The starting design is a 63-residue minibinder whose three helices rest against a mostly helical face of small ribosomal subunit protein uS15 from Methanocorpusculum labreanum. Nothing here is measured at the bench: all structures and effects on binding are computed predictions.

Target sequence: MARMHARRRGIASSVRPYRKEVPAWSNSDVKEIEGKIVELRKAGLTCAQIGLVLRDKHGVPNVKLATGKRINAIVRENDLDTDIPEDLRNLMHKALMMRKHLEQNRKDLHNKRQLQLTEAKVRRLVKYYVGTKRLPLGWVYKPETAEILLSR

Starting binder: GLREEIRRFMRRNFRGFREEINRDMGYSPEEFEEKFDEFVEHFVDAFLRDPDRAIRTMIEVLQ

Structure prediction before any mutation:
Amino acid sequence: MARMHARRRGIASSVRPYRKEVPAWSNSDVKEIEGKIVELRKAGLTCAQIGLVLRDKHGVPNVKLATGKRINAIVRENDLDTDIPEDLRNLMHKALMMRKHLEQNRKDLHNKRQLQLTEAKVRRLVKYYVGTKRLPLGWVYKPETAEILLSR
Amino acid sequence: GLREEIRRFMRRNFRGFREEINRDMGYSPEEFEEKFDEFVEHFVDAFLRDPDRAIRTMIEVLQ
């Protein structure tokens, strides 16, 4: 027996403790952390960026220890990590840009009609990809979260 | 062969749908044909995996 590396205190920077206890997080703390992850992902941050924000601003150095789940699993559970076919991605992007224009020009009835037509095309293309199993069953176009899906 | 028959079927039935989408996308004729070929090959693969599901999907999309 090599006296296990645990007796070499001078190497602590390269050796993790042999046991790591879970911090005393309540269920409300876990839900708060998960909610913050979803909020940050909806704000456009990648999973890596979310990890840094949680560590730096919220004192959560290890999300898996705190919640029992990795950040990417939490993002995936909330449908914010779906791989989108290129043609659908591009059409959704066009629809989102038209929506942003309408926020600044709320009385532009021509662009409102064009958005409706473009989003109808988006929904038909989604129906195709769901039916051919390229997208998960029940996947739907949601303008409010689509920008985040496209940022991948 | 079967794949070529499926390609011919797909080109007949889906070209209009893809042209409608292209009015929003603005691909040149050459780029459109390339993207259409990719779409056709995707359908061929889907058809070979589950023909009944692929045909039902096509009907639902083209209505």

On binder helix 1, F17, I21 and M25 cover the target's L91 and L125, while R18, E20 and D24 pair with opposite charges. The binder's F14, F39, H42, F43, T57 and V61 surround the target's Y128. Each mutant is made from the best design so far.

What happens when T57W puts a tryptophan on helix 3? Binding is predicted to be greatly impaired, so T57 stays. Threonine rests against the target's Y128 and G131. Tryptophan keeps both and also contacts target K127, hydrogen bonding to its backbone, but binder F14 leaves Y128 and binder E20 loses its salt bridge to target R124. The large ring may unsettle the surrounding fit.

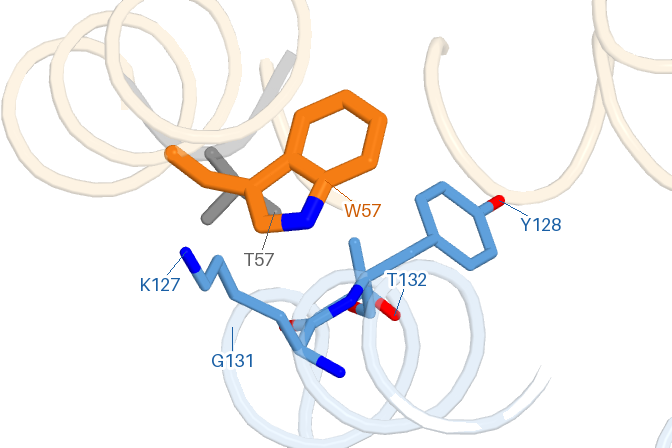
T57W, with the old side chain in gray, the new one in orange, and target K127, Y128, G131 and T132 in blue. Dashes in these pictures mark polar contacts in a single prediction; a bond that most other predictions lack is treated as absent in the text.

How does helix 1 take F17K and M25Y together? This mutant underperforms badly in silico and is discarded. F17 had lain against the target's R124 and L125, and M25 against its N90 and L91; now the binder cannot be placed reliably. A lysine beside an arginine and a leucine is plausibly costly, but neither mutation can be blamed alone.

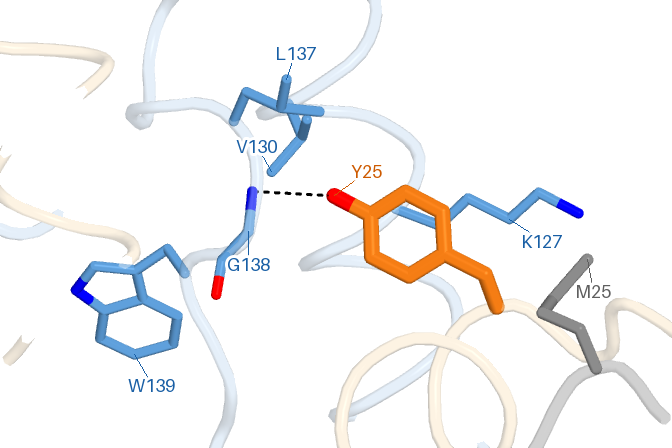
M25Y, with the old binder overlaid on the new pose, near target K127, V130, L137, G138 and W139.

Does L62I, which moves a side-chain branch near the end of helix 3, matter? It is predicted to impair binding, and leucine remains. Either residue only grazes the target's R124, so direct contacts do not explain the result. Farther off, binder I21 trades target L125 for K121, and binder R23 approaches that same positive lysine.

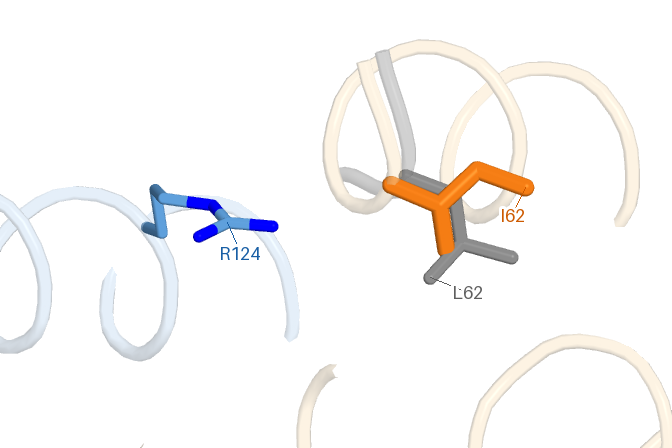
L62I beside target R124.

What does H42N do on helix 2? It is predicted to improve binding, making this the best design so far. Histidine sits against the target's Y128, Y129, T132 and R134, whereas asparagine hydrogen bonds to Y128 and T132. Binder F39 also gains contact with target L125. A smaller polar side chain may let this helix settle more comfortably.

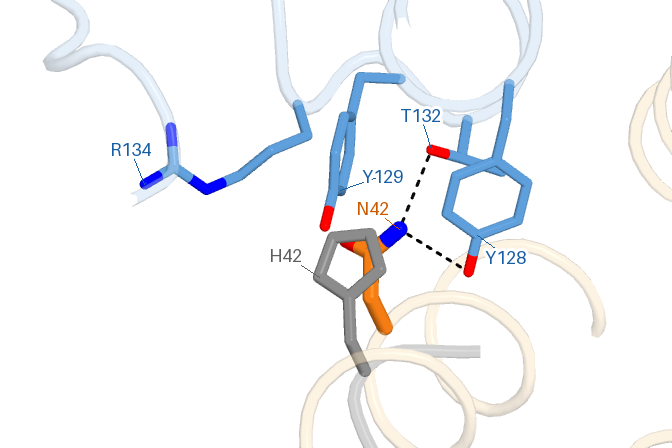
H42N among target Y128, Y129, T132 and R134.

What about T57I, on helix 3? The mutant is expected to be a weaker binder, so threonine is retained. Isoleucine keeps the contacts with target Y128 and G131 and adds T132, but binder R53 loses its hydrogen bond to the backbone of target V130. Taken with the tryptophan result, this suggests that the site prefers a small side chain, perhaps one with a hydroxyl.

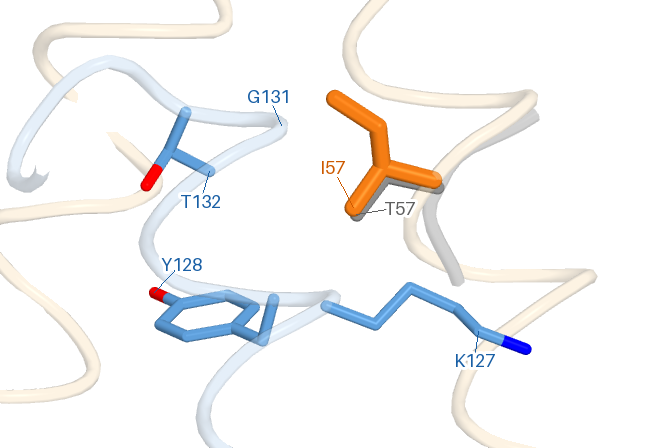
T57I with target K127, Y128, G131 and T132.

How do R18Y on helix 1 and N42D on helix 2 fare as a pair? They outperform the best design so far in silico, and both are carried forward. Tyrosine replaces arginine's salt bridge to target D87 with a hydrogen bond and close packing, and binder Y27 meets D87 too. Aspartate gives up asparagine's hydrogen bonds and only brushes target Y128, Y129, T132 and R134. The contacts make tyrosine a tempting explanation, but the gain belongs to the pair.

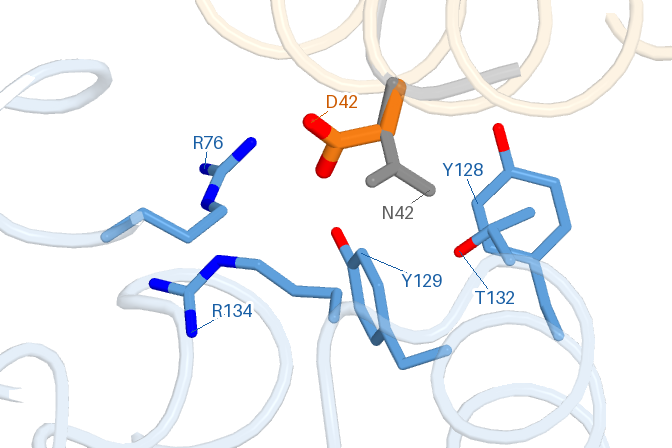
N42D, with the old binder overlaid on the new pose, and target R76, Y128, Y129, T132 and R134.

What comes of exchanging a charge for a ring on helix 2, with E38F? Predicted binding is about the same, and E38 stays. Neither side chain holds a lasting contact with the target, so the added hydrophobic surface probably has nothing to bury itself against.

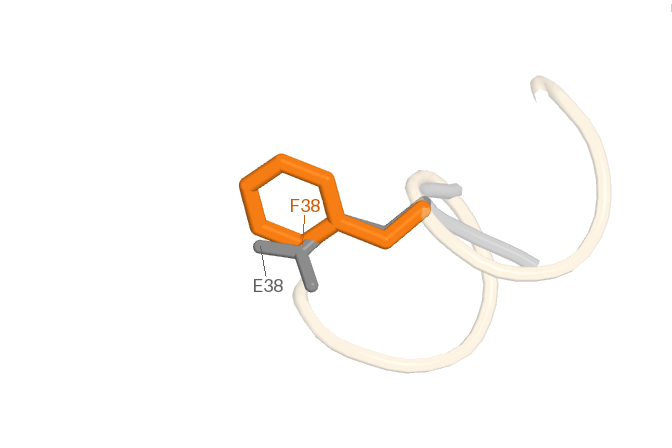
E38F, with no target residue close enough to draw.

Suppose the end of helix 3 receives both V61W and L62Q: what follows? The mutant underperforms in silico and is set aside. Tryptophan preserves valine's hydrogen bond with target R124 and its contact with Y128, but loses K127. Glutamine lacks even leucine's light touch on R124, and binder F14 again comes away from Y128. Crowding is a possible cause, though the two mutations cannot be separated.

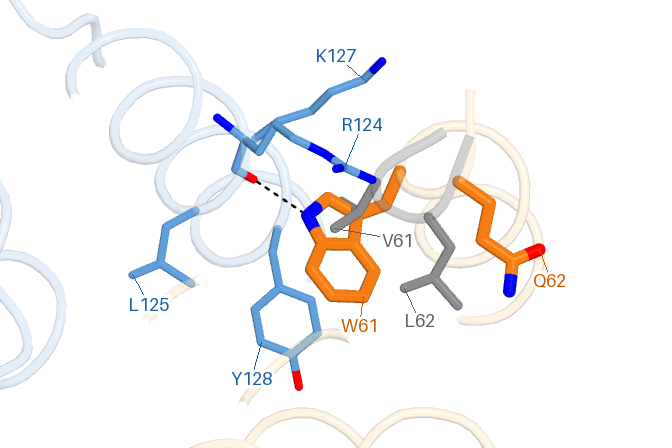
V61W and L62Q with target R124, L125, K127 and Y128.

What is the effect of removing a helix 1 charge with D24N? Binding is predicted to hold level, so D24 is kept. Aspartate forms salt bridges with the target's K94 and K121 and a hydrogen bond with T118. Asparagine loses the bridges but hydrogen bonds to both T118 and K121. Neutral polar contacts may suffice, although a new salt bridge from binder E30 to target R55 could also compensate.

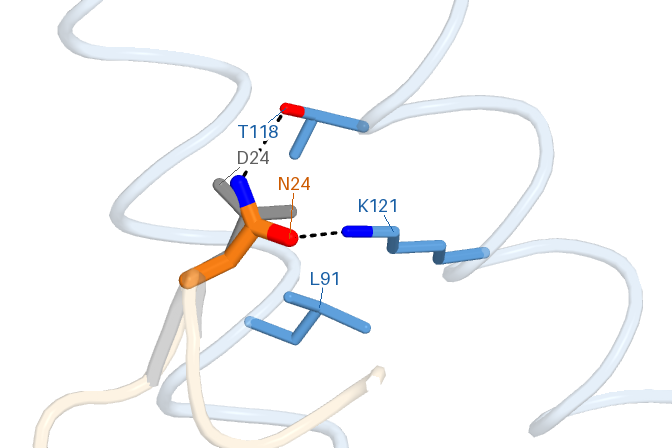
D24N, with the old binder overlaid on the new pose, beside target L91, T118 and K121.

How does helix 3 respond to R53W? The mutant performs about equally in silico and is not adopted. Arginine hydrogen bonds to the backbone of target V130 and G131, but lies against the similarly charged K133. Tryptophan keeps only the bond to G131. Relief from repulsion may offset the lost contacts.

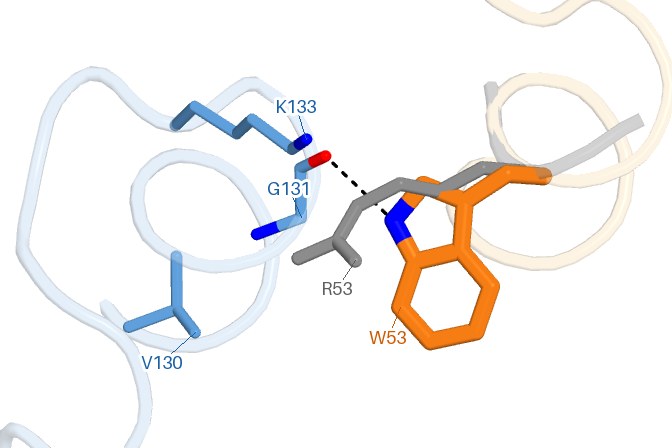
R53W near target V130, G131 and K133.

Does the shape of a hydrophobic side chain count in I21L, on helix 1? The mutation is predicted to improve binding slightly and joins the best design so far. Isoleucine touches the target's L91, K121 and L125, and leucine only the latter two, while binder Y27 regains a hydrogen bond to target N90. Leucine generally suits helices better, which may help, but the contacts offer no clear explanation.

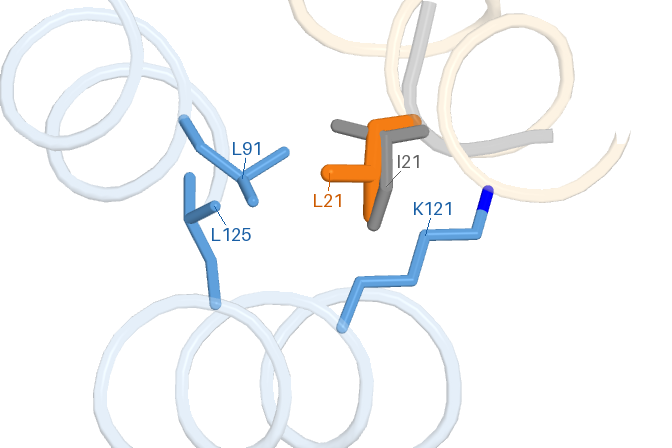
I21L with target L91, K121 and L125.

What if K35I takes a positive charge off helix 2? The mutant is expected to bind about as well, and lysine stays. A salt bridge to the target's E86 gives way to simple packing against the same residue. Salt bridges open to water often contribute little, which may be the case here.

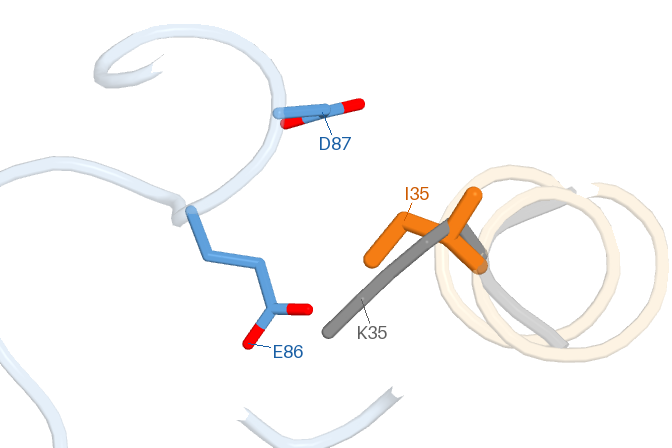
K35I, with the old binder overlaid on the new pose, near target E86 and D87.

Where does E20W, on helix 1, leave the design? Predicted binding is essentially unchanged, so E20 remains. Tryptophan cannot make glutamate's salt bridge to target K121, but it keeps the packing and backbone hydrogen bond there and reaches target R124. A ring lying along these long side chains may roughly repay the lost charge pairing.

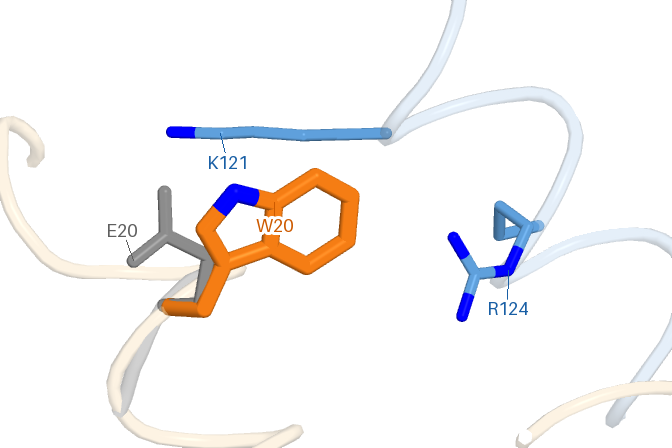
E20W beside target K121 and R124.

What does a longer side chain bring to helix 2 in A46L? It makes no clear difference in silico, and alanine is retained. Both residues rest on the target's T132. Nearby, binder D42 gains a salt bridge to target R134 while binder R49 loses its hydrogen bond to the T132 backbone, changes that may cancel.

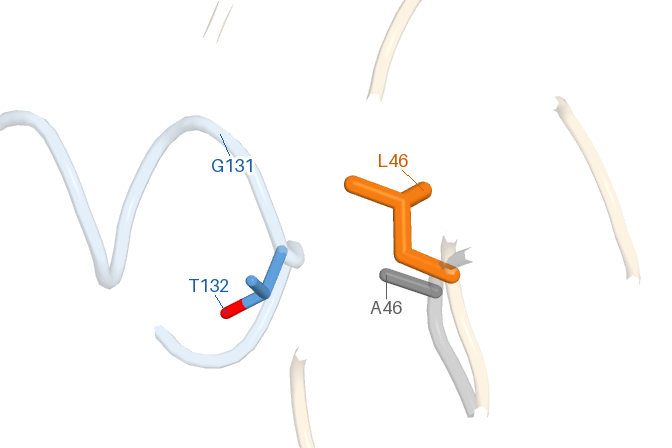
A46L with target G131 and T132.

How does Y18N, a ring exchanged for a short amide on helix 1, turn out? It is predicted to impair binding, and tyrosine stays. Tyrosine lies against target D87 and hydrogen bonds to it, whereas asparagine finds no stable partner. Binder F14 also loses target Y128, and binder D24 its salt bridge to target K121. This single mutation suggests that tyrosine's reach and surface matter.

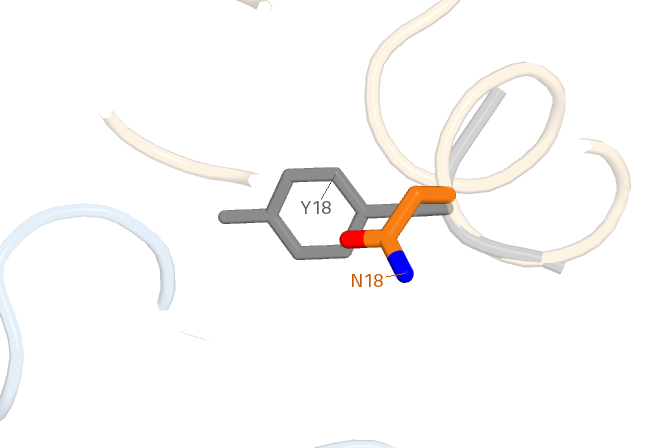
Y18N, with the old binder overlaid on the new pose and no target residue near enough to draw.

And what of Y18K combined with L21I, both on helix 1? The mutant is expected to be a much weaker binder, and neither mutation is kept. Lysine makes a salt bridge to target D87 in place of tyrosine's packing and hydrogen bond. Isoleucine holds target K121 but loses L125. Since isoleucine and leucine differed only slightly before, losing tyrosine probably contributes, though lysine is not tested alone.

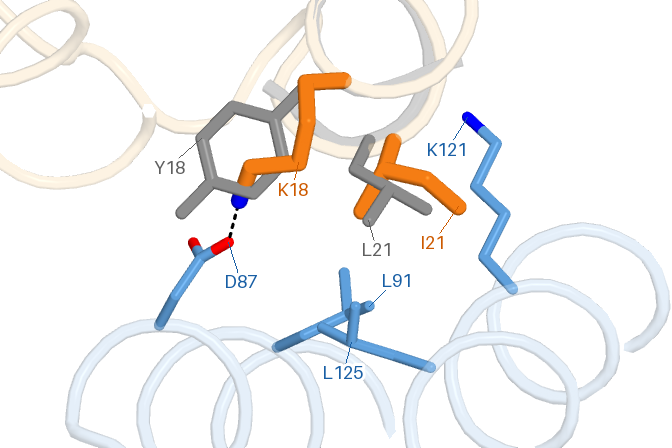
Y18K and L21I with target D87, L91, K121 and L125.

What happens when R49S shortens a side chain on helix 2? The mutant roughly matches the best design so far in silico, and R49 stays. Arginine hydrogen bonds to the backbone of target T132, while serine makes no persistent contact, so that bond appears dispensable.

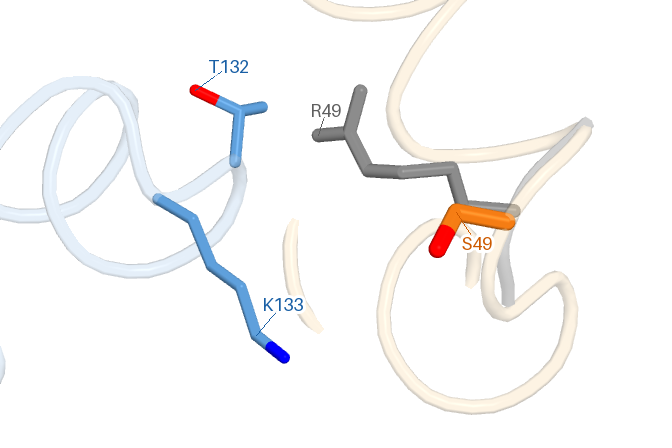
R49S near target T132 and K133.

The best design overall carries R18Y, I21L and H42D, the last reached by way of asparagine. It is predicted to bind far better than the starting design, and its interface is modelled with confidence.

Final binder: GLREEIRRFMRRNFRGFYEELNRDMGYSPEEFEEKFDEFVEDFVDAFLRDPDRAIRTMIEVLQ

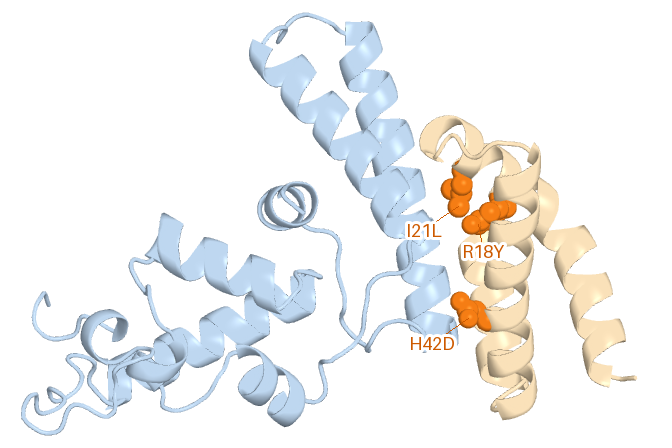
The final complex, with the target in pale blue, the binder in pale orange, and side chains that differ from the start as orange spheres.

The predictions favor a binder that encloses the target's Y128 with aromatic and compact side chains, here F14, F39, F43, T57 and V61, and covers the target's L91 and L125 with hydrophobic ones, here L21, M25 and F39. Against target D87, they favor tyrosine at binder position 18, which both packs and hydrogen bonds. Leucine has a slight edge over isoleucine at position 21. Position 42 seems to suit a small polar residue: asparagine beats histidine, while aspartate is supported only alongside Y18. At position 24, aspartate and asparagine serve about equally against target T118 and K121.

The substitutions tried at binder positions 20, 35, 38, 46, 49 and 53 leave predicted binding much as it was. What the predictions advise against is a bulkier hydrophobic residue at 57, asparagine at 18 and isoleucine at 62, along with three pairs: F17K with M25Y, V61W with L62Q, and Y18K with L21I.